Q: A lysine on a helix of the target, a DUF2573 family protein from Bacillaceae, faces two loops of our nanobody binder.

The target sequence is: MDEFEQEFERFVQKYAELLTGDSSTEVLRKVKLFSLYSHISKTMPDLAKHWMADNPDAKLQIKQIFDELQTLNREHKQKDQS

The starting nanobody is: EVQLVESGGGLVQPGGSLRLSCAASGYSISNFIMGWYRQAPGKGREFVAAINSAGSTKYADSVKGRFTISRDNSKNTVYLQMNSLRAEDTAVYYCAAVEDYIDGTLYWGQGTQVTVSS

Predicted starting complex, target first:
């Protein structure tokens, strides 16, 4: 990974930490997956539908990741407000 | 609202078998994607297996060939047959459900403990 890609990776790590309050590599991976899926499903919805039809676990796993990240974000915001 | 209740967990020796059940109420599961997740102590919840409304299945690599997910829509129930159990399969197992054809809520059961120990 070159220097620019390392700088961008640190940028994405900071985004995930500010969003969730969690700096773990597991949460970072989930943030990346959800962010990319969200963009694809918005810009190319037929591709997303085709992928879900070919992969019987896809909707379940994407929904699990979204709900987990939403919970972390909500809890993080509540801590910052108190 | 869908309610999910898991059963069939317990203590088993390595190499043993268990069959988990997930009984659903409130809605018919016929149009749901059903799945199993597990959570070991100190770890996040991990995907185990899924079965969609058409009966197509997917498994985590760690359980392929050992676990089988199935559904019986007439009993509103999903099963996980677990064979060749290993110590690393020790976890709380959760049933999960989401509607297959519409944007819906993800539902969770309360979990059932599986312990694989000699």
């Amino acid at each position: 990974m070159d220097e620019f890609e390392q700088e961008f990776e640190r940028f994405v790590q900071k985004y995930a930490e500010l969003l969730t309050g969690d700096s773990s590599t597991e949460v970072l991976r989930k943030v990346k997956l959800f962010s990319l899926y969200s963009h694809i499903s918005k810009t190319m919805p037929d591709l997303a539908k085709h992928w879900m039809a070919d992969n019987p676990d896809a909707k379940l796993q994407i929904k699990q990741i979204f709900d987990e990240l939403q919970t972390l974000n909500r809890e993080h915001k509540q801590k910052d407000q108190s | 609202e869908v309610q999910l209740v898991e059963s069939g967990g317990g203590l088993v020796q390595p190499g043993g078998s268990l069959r988990l059940s997930c009984a659903a109420s409130g809605y018919s599961i016929s149009n749901f994607i059903m799945g199993w997740y597990r959570q070991a102590p100190g770890k996040g919840r991990e995907f185990v297996a899924a079965i969609n409304s058409a009966g197509s299945t997917k498994y985590a690599d760690s359980v392929k060939g050992r676990f089988t997910i199935s559904r019986d829509n007439s009993k509103n129930t999903v099963y996980l047959q677990m064979n060749s159990l290993r110590a690393e399969d020790t976890a709380v197992y959760y049933c999960a459900a989401v509607e297959d054809y519409i944007d819906g809520t993800l539902y969770w059961g309360q979990g059932t403990q599986v312990t694989v120990s000699s």

How does it sit, with residues numbered sequentially along each chain rather than by an antibody scheme?

A: That lysine, K59, meets the binder's CDR1 and hydrogen-bonds with its CDR3 backbone. CDR2 covers the target's P56 and D57, while framework aromatics rest on its D57, L60, Q61 and Q64. Every structure and binding effect discussed here is computed rather than measured.

Q: What happens in the first trial, with A50W/T57Y in CDR2?

A: The variant underperforms badly in silico. Binder A50 lies against the target's D57, and binder T57 grazes its P56, but with both substitutions no reliable pose emerges. Two large rings may crowd this surface, though neither is tested alone.

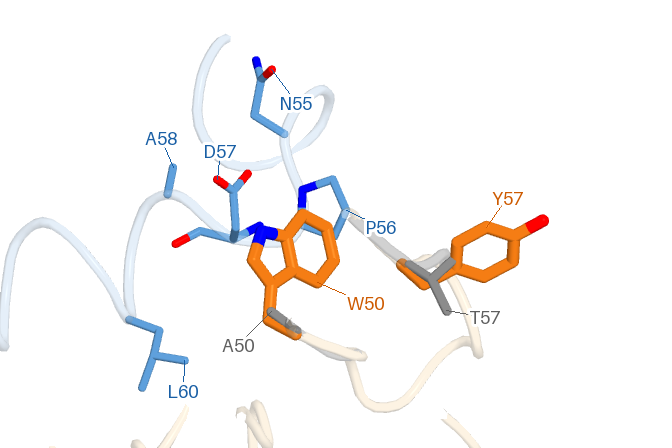
A50W/T57Y laid onto the earlier pose near target P56 and D57, with old side chains gray, new ones orange and target residues blue. In every panel, a dashed line is a polar contact in that particular model; the text follows the consensus of the predictions, so the two can differ.

Q: And Y101R, in CDR3?

A: Predicted binding is essentially unchanged. The tyrosine only brushes target K59, whereas the arginine makes a backbone hydrogen bond to it. Binder E99 loses its own, so the exchange may simply cancel out. The starting design remains the current lead.

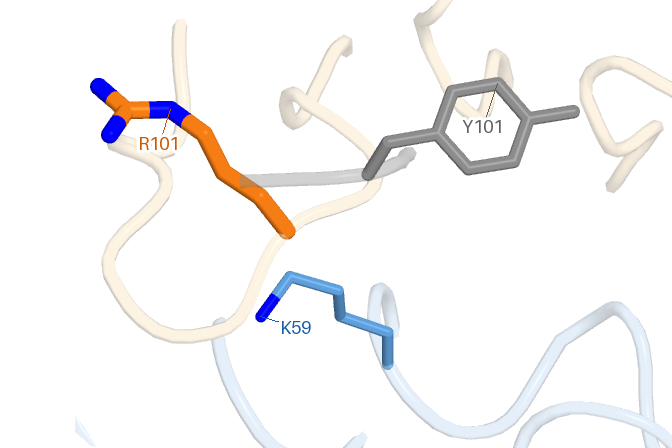
Y101R beside target K59.

Q: How does N52I/D103Q, spanning CDR2 and CDR3, fare?

A: It comes out far behind in the prediction. In the current lead, binder N52 rests on target P56, and binder D103 forms a salt bridge with target K63. Glutamine lacks the charge for that bridge, but either substitution could explain why the variant cannot be placed with confidence.

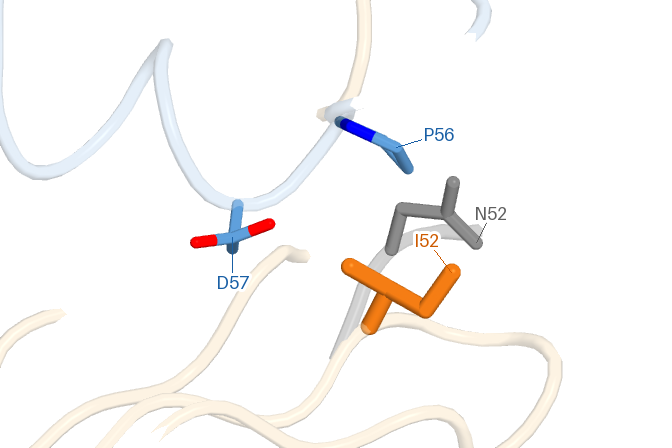
N52I near target P56 and D57.

Q: What about N52I alone?

A: It too is predicted to bind much worse. This substitution suffices to leave the pose uncertain, so the previous trial says little about D103Q. Branched, nonpolar isoleucine probably fits beside target P56 less well than the compact, polar asparagine.

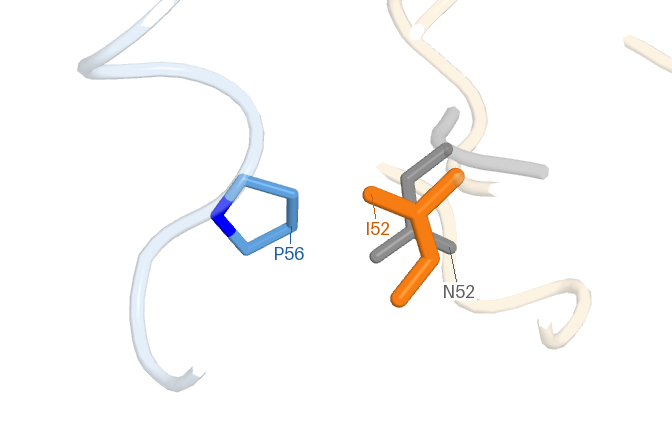
N52I beside target P56.

Q: What does A97I/I102T do in CDR3?

A: The pair is predicted to impair binding severely. Binder A97 hardly reaches target L60, and binder I102 bonds to target K59 through the backbone. The variant has no dependable pose, so added bulk at 97 and lost hydrophobic surface at 102 both remain possible causes.

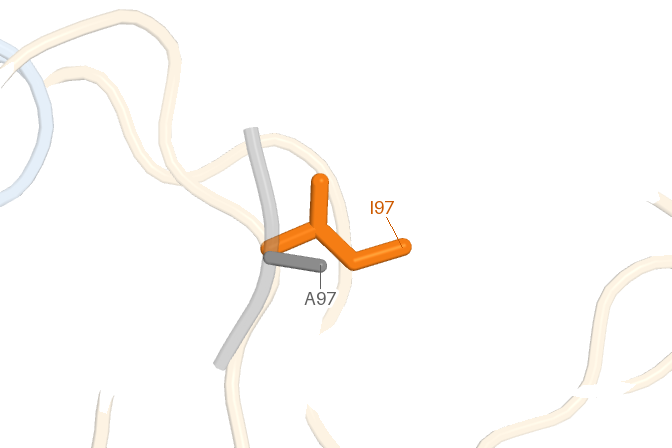
A97I laid onto the earlier pose, with no target residue close enough to draw.

Q: And S56A, in CDR2?

A: It comes out level in the prediction. Alanine sits against the target's P56 as serine does, suggesting that the hydroxyl contributes little. The substitution is not carried forward.

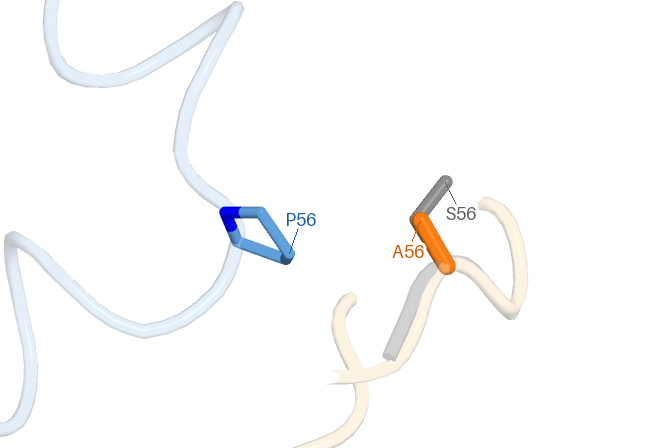
S56A beside target P56.

Q: How about G104A, in CDR3?

A: It underperforms in silico. The backbone hydrogen bond to target K63 survives, while one to target K59 moves from binder I102 to Y101. The methyl group may nudge the loop without adding useful packing.

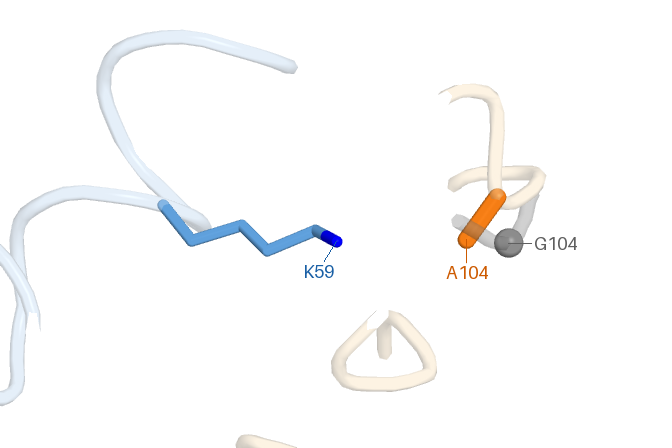
G104A near target K59.

Q: What comes of S56I, in CDR2?

A: The variant is predicted to bind worse, although isoleucine still touches target P56 and binder I33 gains contact with target L60. Those contacts don't explain the decline, but since alanine is tolerated, size may matter.

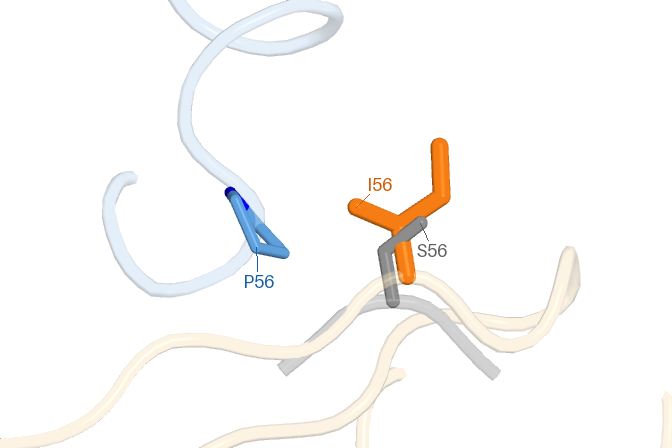
S56I beside target P56.

Q: What about K58R in CDR2 with D100W in CDR3?

A: Together they fall far behind in the prediction. Binder K58 lies against target D57, and binder D100 is at the fringe of target K59. Arginine keeps the positive charge while tryptophan swaps an acid for a bulky ring, but with no trustworthy pose, their effects cannot be separated.

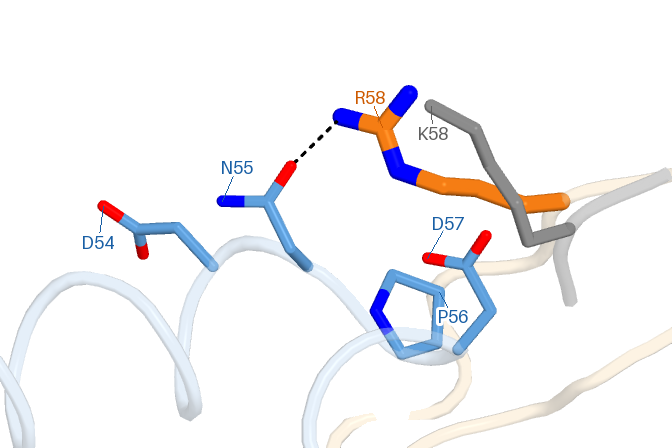
K58R near target D54, N55, P56 and D57.

Q: And K58L on its own?

A: It is predicted to impair binding greatly, leaving no convincing pose. Leucine removes a positive charge beside the target's acidic D57, so electrostatic attraction may matter, although the lysine's modelled contact is only packing.

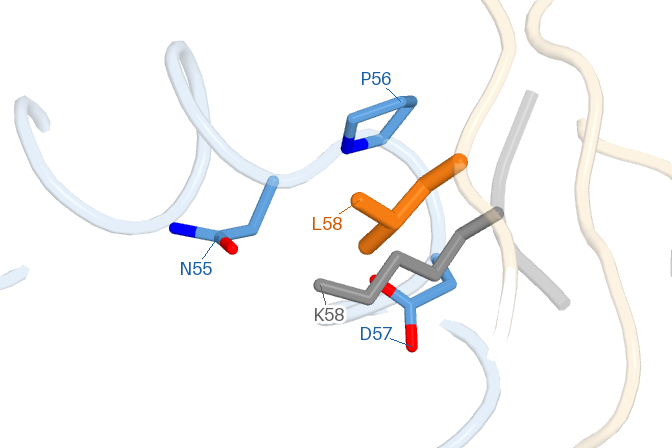
K58L near target N55, P56 and D57.

Q: How does E99N do, in CDR3?

A: It outperforms the starting design in silico and becomes the current lead. Asparagine keeps the backbone hydrogen bond to target K59. Binder I33 gains contact with target L60, while binder V98 loses its packing against K59. A shorter, neutral side chain may let the loop settle more favorably.

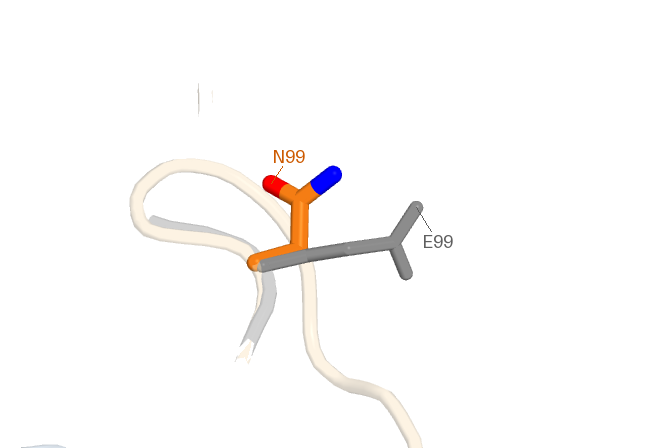
E99N, with no target residue close enough to draw.

Q: What about adding N52R in CDR2 and L106W in CDR3?

A: That variant is predicted to bind far worse and cannot be positioned reliably. Binder N52 again gives up its place on target P56, and tryptophan replaces a leucine lying along target K63 and Q64. Given N52I, position 52 is suspect, but either larger side chain could be responsible.

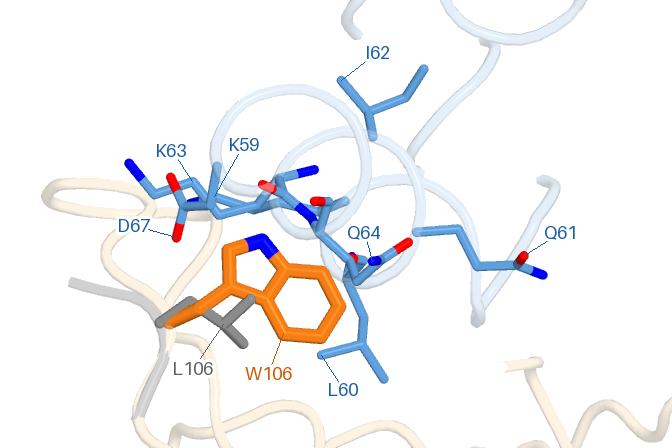
L106W laid onto the earlier pose near target L60, K63, Q64 and D67.

Q: What does S56I do now that E99N is present?

A: It comes out behind in the prediction again, with the contact to target P56 intact. The repeat supports a preference for a small residue here.

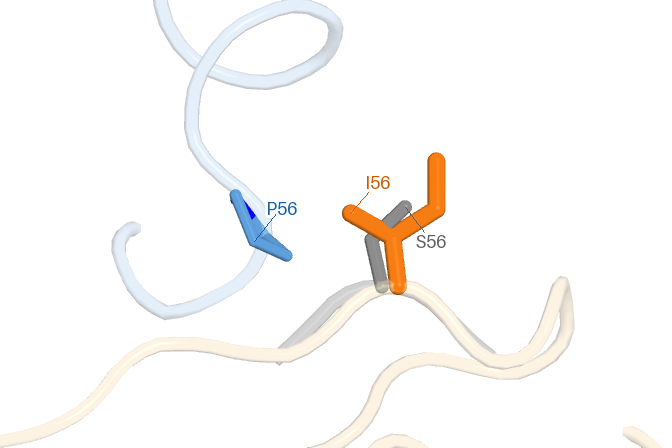
S56I next to target P56.

Q: And I33V, in CDR1?

A: Predicted binding stays about the same. Isoleucine presses on target K59 and L60, whereas the shorter valine only skims them and P56. Binder V98 regains contact with K59, perhaps compensating. The current lead keeps I33.

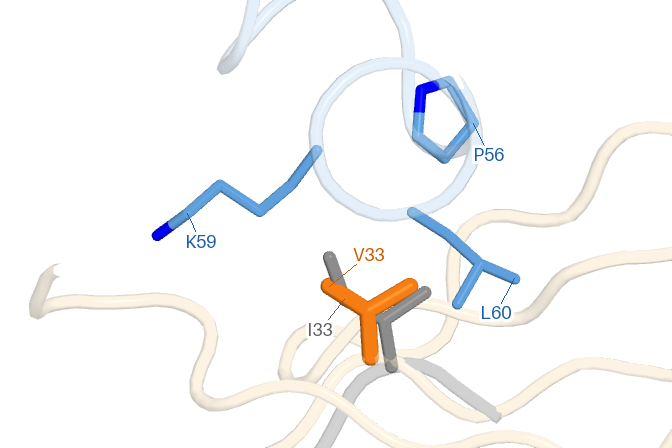
I33V near target P56, K59 and L60.

Q: How does V98I/G104W fare, in CDR3?

A: The pair is predicted to improve binding and becomes the current lead, retaining E99N. Binder residue 98 extends from target L60 alone to K59, L60 and K63. Glycine 104, by now only grazing target K63, gives way to a ring packed against M52, K59, I62 and K63. A backbone hydrogen bond to K59 also passes from binder I102 to D103.

Covering nonpolar side chains and the lysines' hydrocarbon stems probably helps, and tryptophan reaches surface that alanine could not. Neither substitution is tested alone, however, so the credit belongs to the pair.

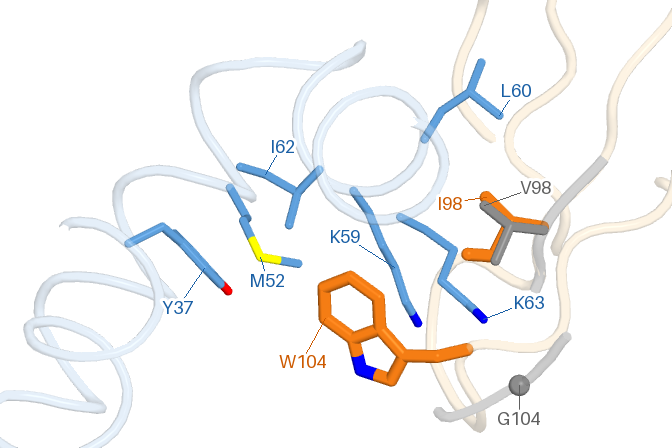
V98I/G104W among target Y37, M52, K59, L60, I62 and K63.

Q: What follows from I33L in CDR1 with N99Y in CDR3?

A: The variant underperforms heavily in silico. Binder I33 packs against target K59 and L60, and binder N99 bonds to K59 through the backbone, but the variant yields no credible pose. Leucine's different branching, tyrosine's bulk or both may disturb this region.

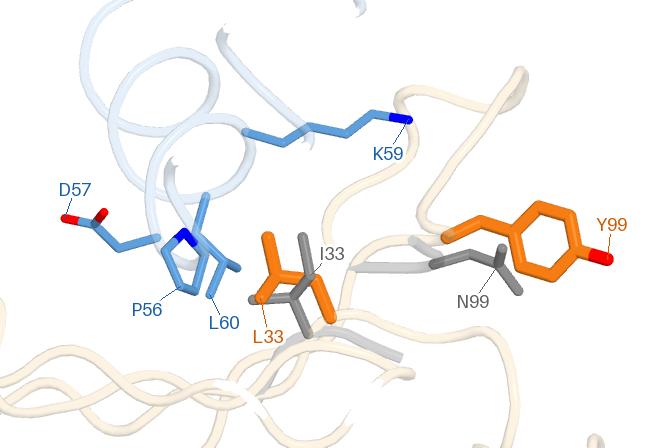
I33L/N99Y near target P56, D57, K59 and L60.

Q: And N99D?

A: It is predicted to bind much worse. The backbone hydrogen bond to target K59 persists and binder Y101 adds another, so the contacts offer no explanation. Both aspartate and glutamate trail asparagine here, which suggests that negative charge is unwelcome, perhaps because binder D100 and D103 are nearby.

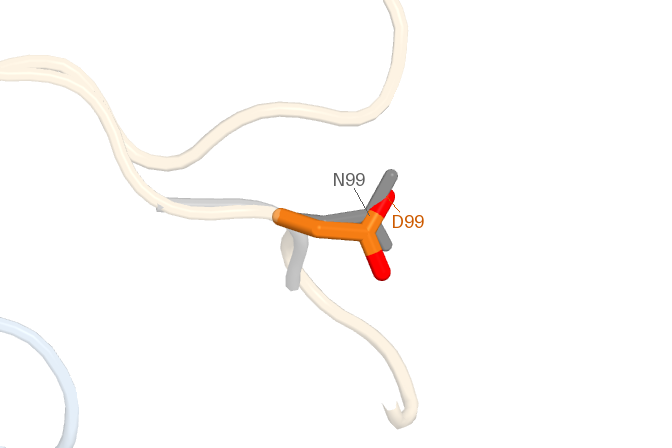
N99D, with no target residue near enough to show.

Q: Which design is best overall?

A: The one carrying V98I/E99N/G104W comes out far ahead of the start in the prediction, with moderate confidence in its modelled interface.

Its sequence is: EVQLVESGGGLVQPGGSLRLSCAASGYSISNFIMGWYRQAPGKGREFVAAINSAGSTKYADSVKGRFTISRDNSKNTVYLQMNSLRAEDTAVYYCAAINDYIDWTLYWGQGTQVTVSS

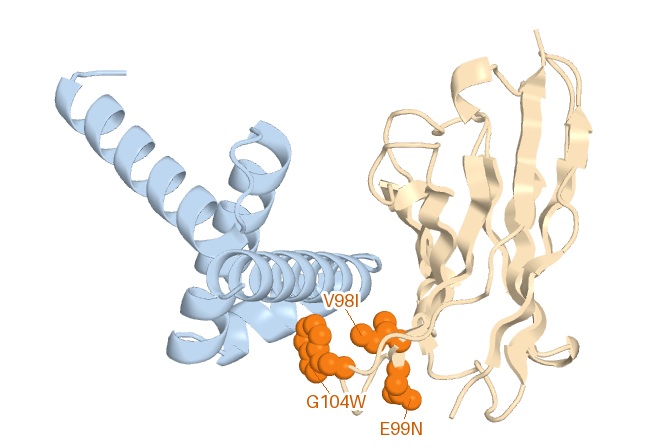
The whole final complex, with the target pale blue, the binder pale orange and side chains that differ from the start as orange spheres.

Q: What does this target want from a binder?

A: The predictions favor hydrophobic cover over the target's M52, K59, L60, I62 and K63, supplied by binder I98 and W104 together, with isoleucine or valine at 33. Backbone hydrogen bonds from binder N99 and D103 hold target K59, and neutral asparagine is preferred at 99.

In CDR2, they favor asparagine at 52 and serine or alanine at 56 against target P56, with lysine at 58 beside target D57. Binder A50 and L106 and framework Y37, F47 and W108 complete the interface, though none is varied alone.

The binder substitutions to avoid are acids at 99, isoleucine at 52 or 56, leucine at 58 and alanine at 104. In these models, extra bulk accompanies a gain only where CDR3 reaches more of the target's nonpolar surface.